# A minibinder for a Terriglobales thioredoxin family protein

Target sequence: MKHLSTFASLALALTLTAIPTFRAQAQAPGRRHIYSETANPVADVNAAIAKAKAEHKRVLIDAGGDWCGDCQVLDIYFRQQPNEALLDKNFVVVHIYTDSELGVNKAAAAKYGIPINKGVPALSVLDGNGKIIHSQQTGEFNDMRHMDSPSVTEFLNHWKG

Starting binder sequence: MTKEEELELLAEELAKHNPNAEIIEATDDYFVFSYLTDDGEEYVFYVFDPDSDLDSDIRYAEILIEEVEAER

Computed backbone of the complex, before any changes:
Amino acid sequence: MKHLSTFASLALALTLTAIPTFRAQAQAPGRRHIYSETANPVADVNAAIAKAKAEHKRVLIDAGGDWCGDCQVLDIYFRQQPNEALLDKNFVVVHIYTDSELGVNKAAAAKYGIPINKGVPALSVLDGNGKIIHSQQTGEFNDMRHMDSPSVTEFLNHWKG
Amino acid sequence: MTKEEELELLAEELAKHNPNAEIIEATDDYFVFSYLTDDGEEYVFYVFDPDSDLDSDIRYAEILIEEVEAER
């Protein structure tokens, strides 16, 4: 009966049971896919300019990433009324991906006056000829978690054509 | 402030105005909270923003809760 001391190590294997809860919750619905990491930003903006010209709209460029909480909040407010209707009627929206270190697509963003280096989400508005009408210089949207949906409505109304 | 102290403050501040919300897990990179609606539906949110500002984390959680309630 003294030969069962080798079973004492079985208790340590149960400490790993907490790992399955991580895997089960990795698919929680709290993060939306908004920004394409593989899209060509120059091609997307050029296509959006052509569409905006044809439809008598403006281009709204939103640079950021799915990893960005303020970017996620901006998208939540974009999907609320009246913002969604204002966007559909007045804008062609383009999302440009950048990484958490703000280095990916930096050159493409600079081409369209998008100040990624001042924080994300970074917004610019172009007309139907590709002219930069507005570039976020004051960081209005860098802190979306402390803003509200009416503030987004005011921006959209100001910059609509 | 230690990480454990930050998590306790996050949980206390979240619960102060959101009694149906509970922090389930938190690390340096993310936190997870549950939200129980008045009719008994449970939602679970992963928040992957490494923002160290407690107030910003609370505001983000509240915005997510508000979105769930607006869609109901």

Every structure and binding effect here is a model's prediction, plausible but not measured.

## Helix 2 and the loop before it

Problem: How does the starting binder respond to P50V/R59N/L64V, in the loop and helix 2?

Solution: This candidate is a better predicted binder and becomes the template for further mutations. The starting binder cannot be placed reliably on the target. Now N59 hydrogen-bonds to the backbone of target R145, V64 grazes target I76, and V50 has no consistent partner. Removing a positive charge near a target arginine may help, though the mutations are not tested separately.

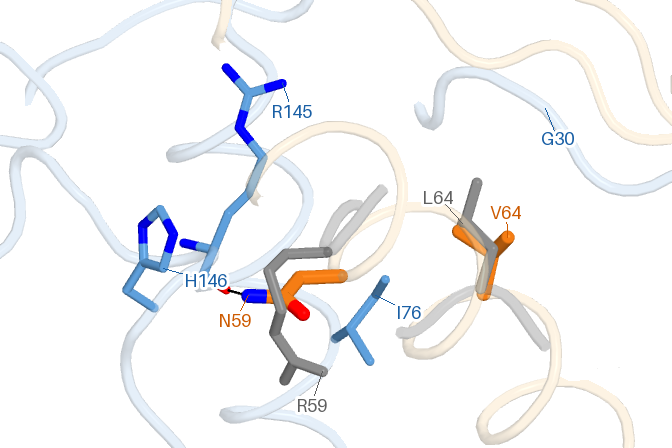
R59N and L64V near target I76, R145 and H146, with old side chains gray, new ones orange and target residues blue. Dashes in these pictures mark polar contacts in a single prediction; the discussion ignores those that don't recur across predictions.

Problem: What follows from D49V/I63Y/E67R/E71Y?

Solution: Predicted affinity falls sharply, and no reliable pose remains. In the template, D49 forms a salt bridge with target R145, E67 and E71 pair with target R32 and R79, and I63 rests on target V73, I76 and Y77. Removing these acids, adding a positive charge and enlarging position 63 could each contribute.

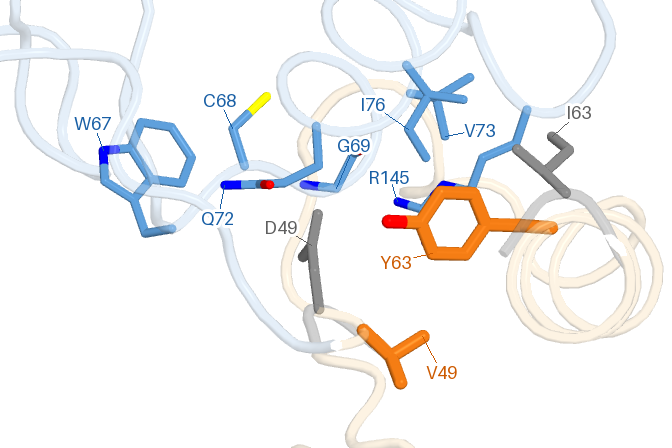
D49V and I63Y overlaid on the template's pose, near target G69, V73, I76 and R145.

Problem: How does Y43W/N59Q/V68I compare with the template?

Solution: It is a much poorer predicted binder, with an uncertain placement. Y43, in strand 3, and V68 both lie against target P29, and both grow larger. Glutamine keeps the amide of N59 but extends it, perhaps too far for the hydrogen bond to target R145.

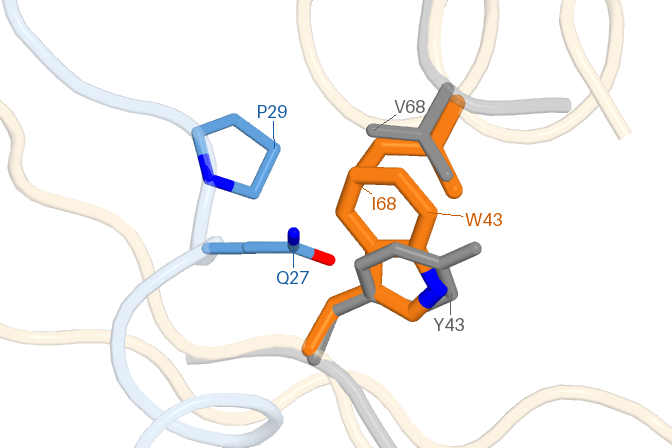
Y43W and V68I overlaid on the template's pose, beside target Q27 and P29.

Problem: What does N59I/I63F/E71W do within helix 2?

Solution: It is predicted to impair binding severely, leaving no dependable pose. Isoleucine's side chain cannot supply the hydrogen bond of N59, and tryptophan lacks the charge of E71. A rigid ring may also fit target V73, I76 and Y77 less well than I63 does.

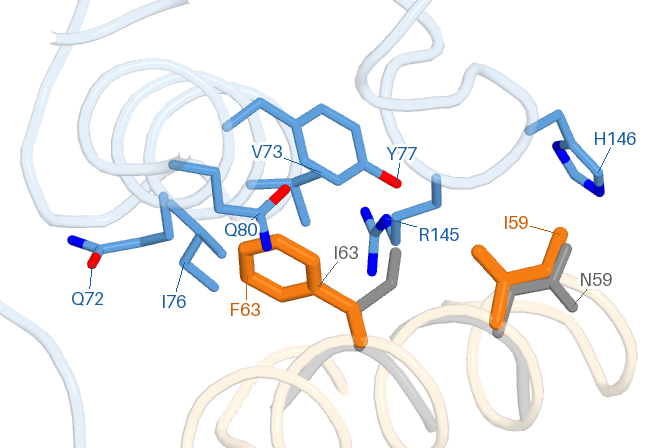
I63F and N59I overlaid on the template's pose, near target V73, I76, Y77 and R145.

Problem: Where does V44I/N59G/E67D/E71M take predicted affinity?

Solution: It falls steeply, and the binding position becomes unclear. V44 only brushes target A28 and P29, while the acids at 67 and 71, which pair with target R32 and R79, are shortened and removed, respectively. Glycine gives up the hydrogen-bonding side chain of N59 and may loosen the helix.

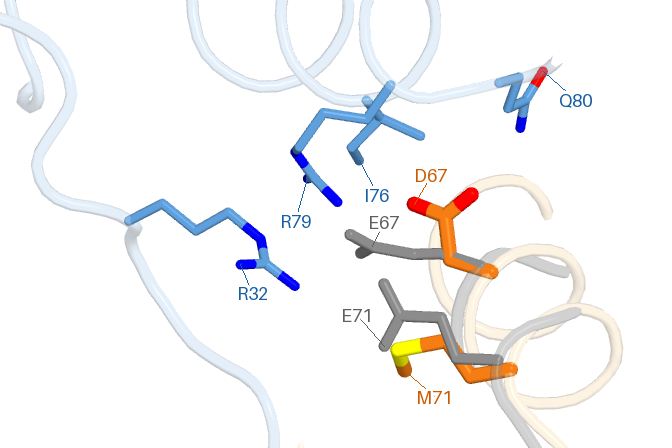
E67D and E71M overlaid on the template's pose, facing target R32, I76 and R79.

Problem: What is the effect of D55S/E67Q/E71M?

Solution: Predicted binding is much weaker, with no convincing pose. Helix 2 loses the charges that face target R32 and R79. D55 hydrogen-bonds to target H146, which the shorter serine may not reach.

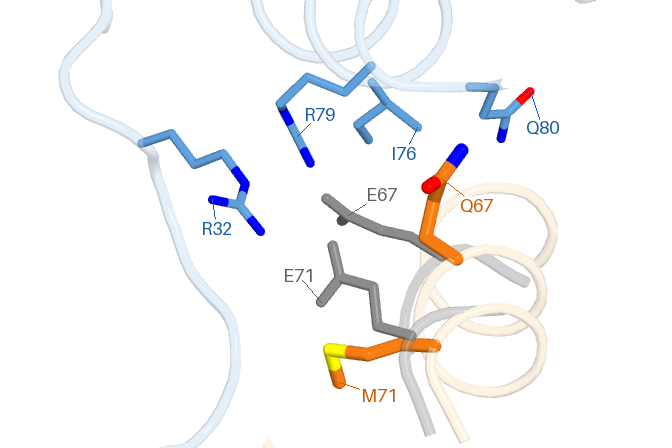
E67Q and E71M overlaid on the template's pose, facing target R32, R79 and Q80.

## Strand 3 and its neighbors

Problem: How does F45L/F48M/S56G/Y60K fare?

Solution: The candidate is a far poorer predicted binder and has no settled placement. It loses the rings of F45 against target P29, F48 against target R31, and Y60 against target G69, V73 and R145. Lysine may be repelled by that last arginine, while glycine replaces a lightly contacting serine and could destabilize helix 2.

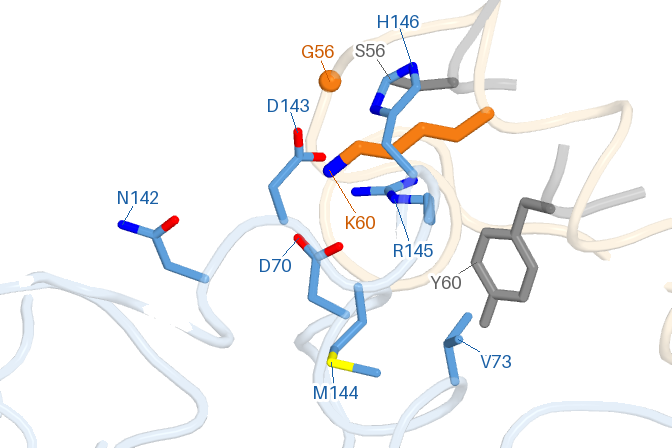
Y60K and S56G overlaid on the template's pose, near target V73, R145 and H146.

Problem: What happens with D49E/D55N/V68A?

Solution: Predicted affinity drops a long way, and the pose becomes unreliable. Modest chemical changes could still matter: glutamate lengthens the acid between target G69 and R145, asparagine neutralizes the partner of target H146, and alanine offers target P29 less surface.

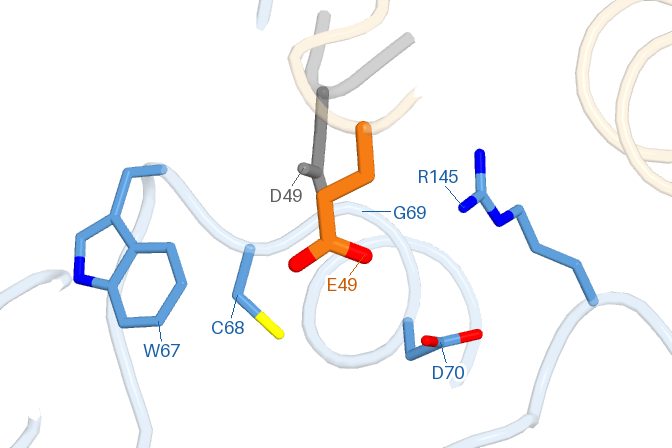
D49E near target G69, D70 and R145.

Problem: What does the model make of F48S/N59T/Y60Q/E67W?

Solution: It predicts greatly impaired binding and finds no trustworthy pose. Polar side chains replace the rings of F48 and Y60, which lie on target R31 and R145, respectively. The amide of N59 and the salt bridges of E67 also go, so no single cause stands out.

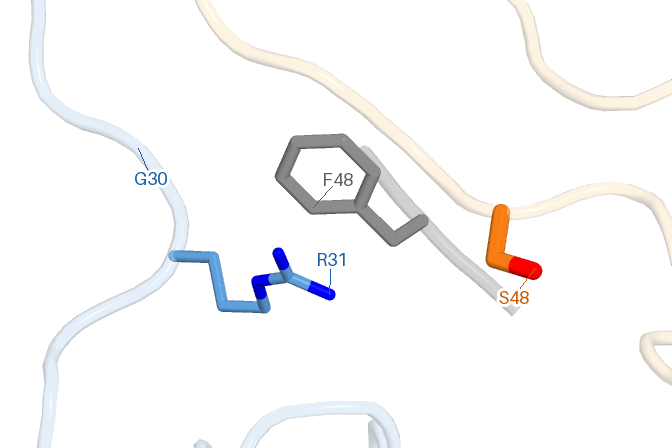
F48S overlaid on the template's pose, beside target G30 and R31.

Problem: How does Y43F/F48V/Y60F perform?

Solution: It is a much poorer predicted binder, without a dependable placement. Valine probably covers less of target R31 than F48 does. Y43 and Y60 lose only their hydroxyls, and their packing contacts in the template do not show whether that matters.

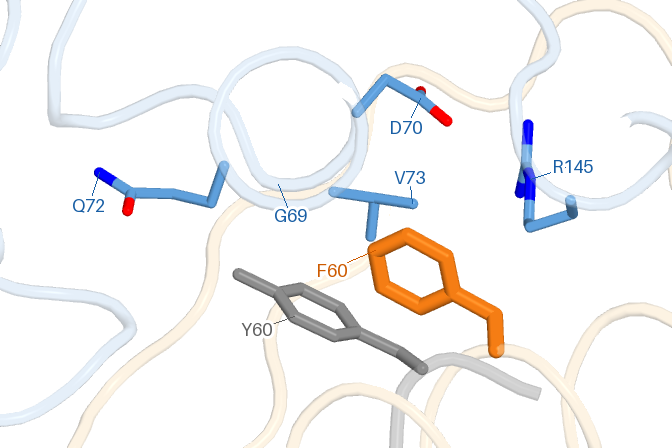
Y60F near target G69, Q72, V73 and R145.

Problem: What comes of V44F/Y46T/F48V/S56P?

Solution: Predicted affinity falls heavily, and the complex is left uncertain. V44 touches the target only lightly and Y46 has no regular partner, but F48 again loses its ring against target R31. Proline, lacking a backbone NH, may also disturb helix 2 near target R145 and H146.

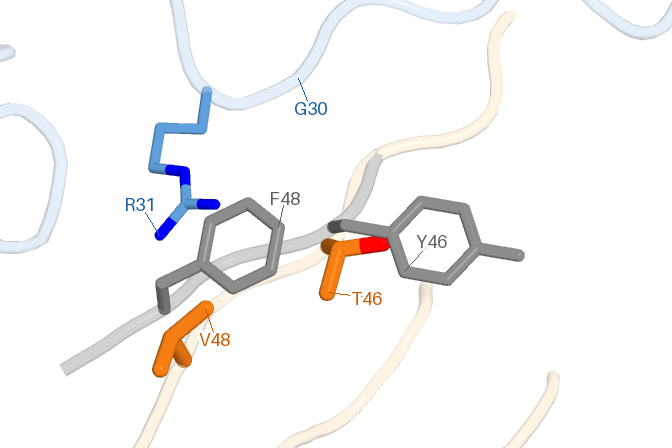
F48V and Y46T overlaid on the template's pose, beside target G30 and R31.

Problem: How does V44I/D49E/I63R/V68A affect the design?

Solution: It is predicted to impair binding greatly, and no clear pose emerges. D49E and V68A recur, alongside a small change at the lightly contacting V44. Arginine brings a charge to the largely nonpolar patch of target V73, I76 and Y77, a plausible mismatch.

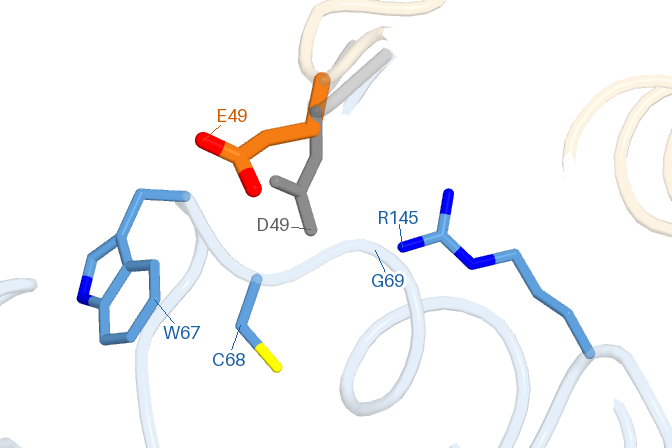
D49E overlaid on the template's pose, near target W67, G69 and R145.

Problem: What results from F45T/F48Y/I63M?

Solution: Predicted binding is far weaker, and the placement is doubtful. Tyrosine preserves the ring that meets target R31. Threonine removes the one against target P29, and flexible methionine may fit target V73, I76 and Y77 less snugly than branched isoleucine.

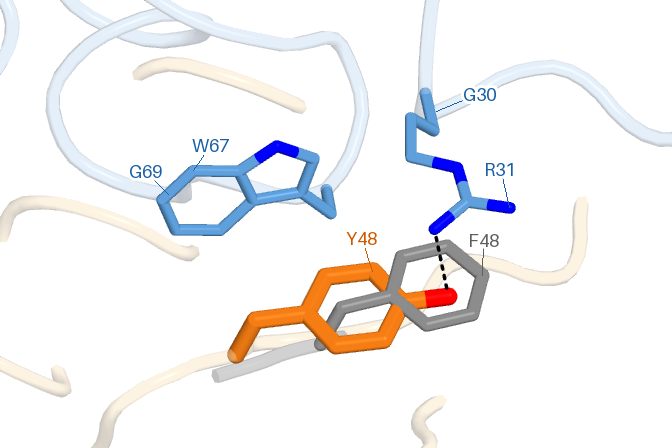
F48Y near target G30, R31, W67 and G69.

Problem: How does F48Y/E67D/V68I/E71N compare?

Solution: Predicted affinity rises, and this candidate becomes the template. Y48 keeps the contact with target R31, D67 stays against target I76, and the contact at 68 moves from target P29 to A28. The salt bridges to target R32 and R79 vanish, with N71 finding no regular partner, so they are evidently dispensable here.

The contacts do not explain the gain. F48Y, E67D and V68I each appear earlier in much poorer predicted binders, showing how a mixed candidate can hide a tolerable mutation.

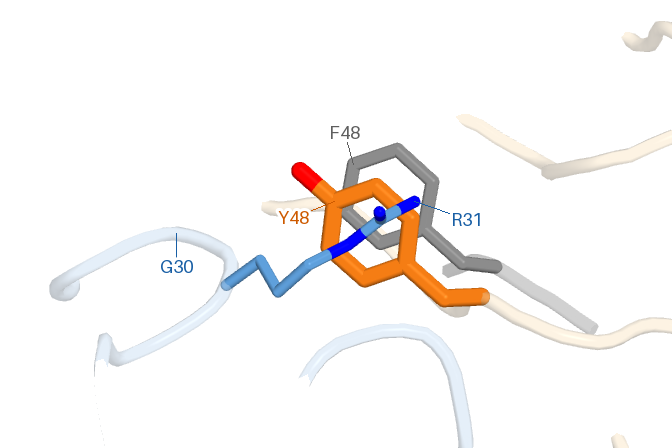
F48Y beside target G30 and R31.

## The binder's loops and the target surface around R31 and W67

Problem: What does E22S/T27G/D49L do, in strand 1 and two loops?

Solution: It is predicted to improve binding greatly and is carried forward as the template. Positions 22 and 27 have no consistent target contact before or after. L49 has none either, giving up the hydrogen bonds of D49 to target G69 and R145 and its salt bridge to the latter.

The binder shifts, bringing Y43 against target P29, Y46 against target R31 and Y48 against target W67. This new packing may outweigh the lost polar contacts. D49L cannot take sole credit, particularly as the earlier candidate containing D49V is a far poorer predicted binder.

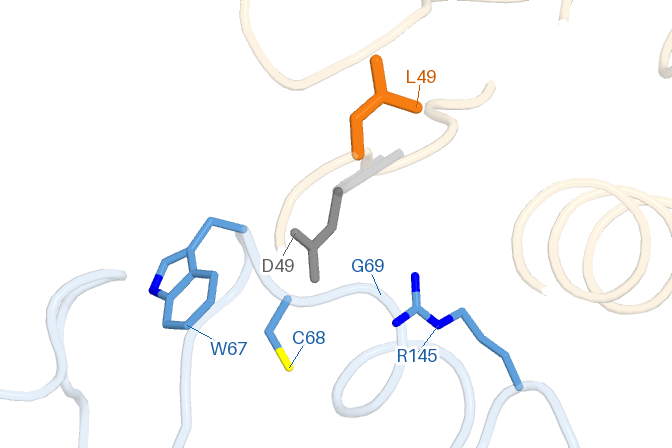
D49L near target W67, G69 and R145.

Problem: What is the outcome of Y46F/Y48L/Y60F/I63L?

Solution: Predicted affinity falls sharply as the binder moves. F46 leaves target R31 for W67 and G69, while L48 loses the packing of Y48 on target W67, G69 and Q72, instead making a backbone hydrogen bond to target R145. F60 loses target Q72, though L63 keeps the partners of I63.

Elsewhere, Y43 and F45 gain contacts, but V50, D51 and D55 lose target W67, R145 and H146, respectively. The new contacts apparently fail to compensate.

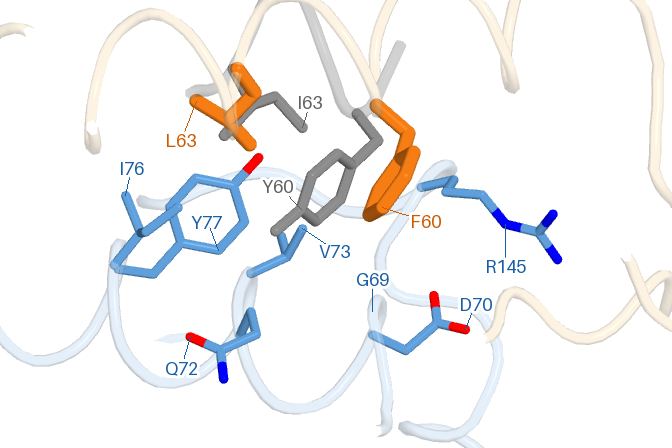
Y60F and I63L near target Q72, V73, I76, Y77 and R145.

Problem: How does Y43L/F45M/Y48I/D67K fare?

Solution: It is a far poorer predicted binder, with no reliable pose. Strand 3 loses the rings of Y43 on target P29, F45 near target G30, and Y48 on target W67, G69 and Q72. D67 forms a salt bridge with target R79 in the current template, so lysine may turn attraction into repulsion.

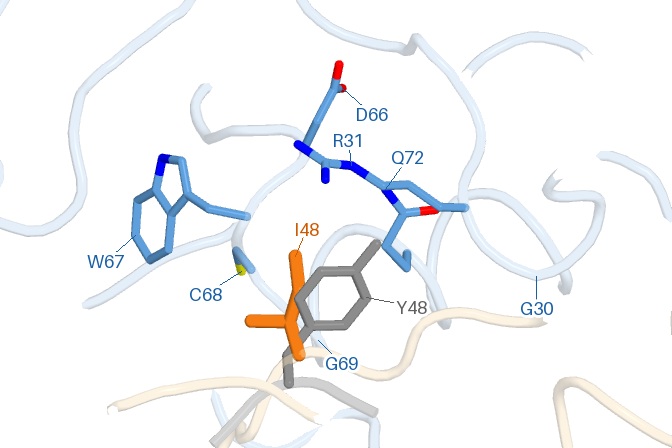
Y48I overlaid on the template's pose, near target W67, G69 and Q72.

Problem: What follows from V44L/Y46D/D51N/S56A?

Solution: This is a better predicted binder, and it becomes the template. L44 packs against target R31, where valine only skims target residues 27 to 30. D46 keeps the contact with target R31 and adds a salt bridge to it, plus a backbone hydrogen bond to target G30. N51 and A56 preserve their predecessors' contacts with target R145. A closer grip on target R31, through both packing and charge, is a plausible explanation.

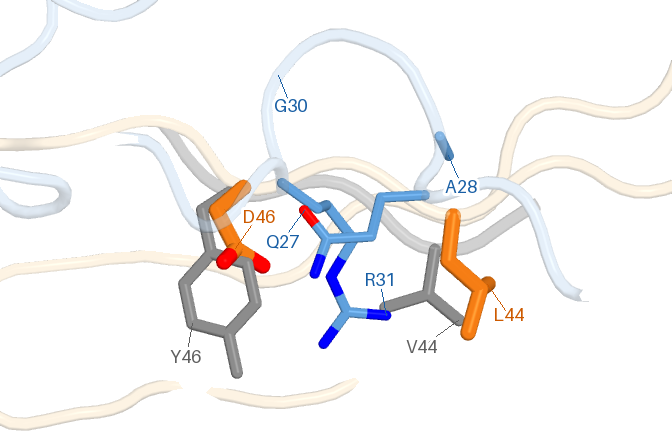
V44L and Y46D near target A28, G30 and R31.

Problem: What does L44Y/D55L/A56P do?

Solution: It is predicted to impair binding severely, and the pose shifts. Y44 exchanges packing on target R31 for a backbone hydrogen bond to target G30. L55 loses the hydrogen bond to target H146, and P56 loses the contact with target R145. Strand 3 gains other contacts, but D46 stops packing on target R31 and Y48 leaves target G69 and Q72. Both the strand and the start of helix 2 appear to lose their seating.

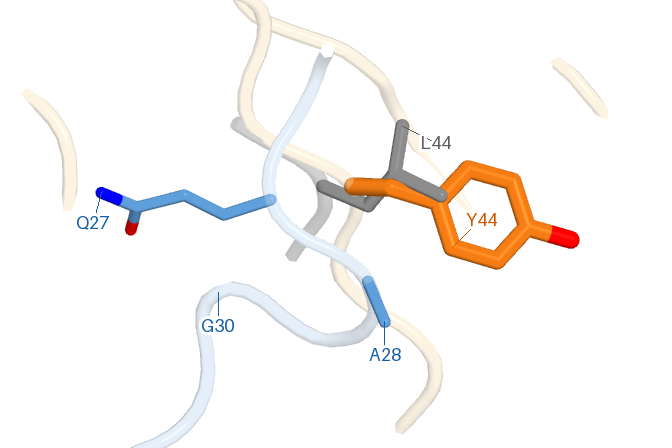
L44Y beside target Q27, A28 and G30, with the old binder overlaid on the new pose.

## The whole interface

The best design is the template carrying V44L/Y46D/D51N/S56A. It is a far better predicted binder than the start, with a confidently modelled interface.

Final binder sequence: MTKEEELELLAEELAKHNPNASIIEAGDDYFVFSYLTDDGEEYLFDVYLVNSDLDADINYAEIVIEDIEANR

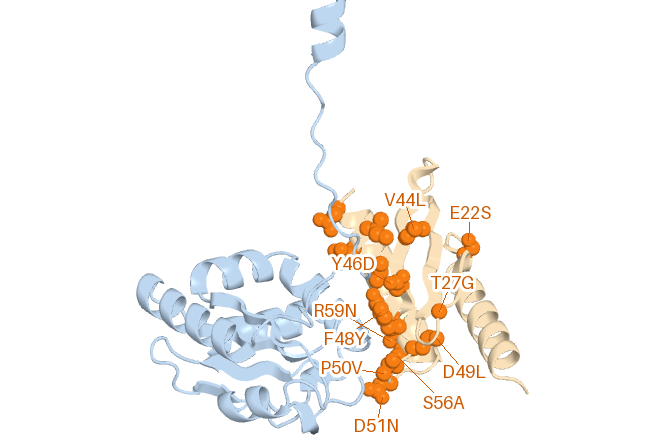
The final complex, with the target pale blue, the binder pale orange and side chains that differ from the start as orange spheres.

The predictions favor a binder that joins two target loops with the helical surface between them. On strand 3, they favor nonpolar L44 and acidic D46 against target R31, and aromatic Y48 against target W67, G69 and Q72, with V50 also covering target W67. Around target R145 and H146, they favor compact hydrogen-bonding residues, N51, S52, D55 and N59, with small A56 packing alongside.

Along helix 2, the preferred residues are Y60, which spans target G69, Q72, V73 and R145 and hydrogen-bonds to the backbone of target G30, and branched, nonpolar I63 on target V73, I76 and Y77. V64, D67 and I68 cover target P29, while D67 also meets target I76 and Q80.

The predictions disfavor losing the ring at 48, placing proline at 56, adding positive charge at 60, 63 or 67, and replacing D55, N59, Y60 or I63. Acids at 49 and 71 appear unnecessary. Since every candidate combines mutations, these preferences remain inferences about individual positions.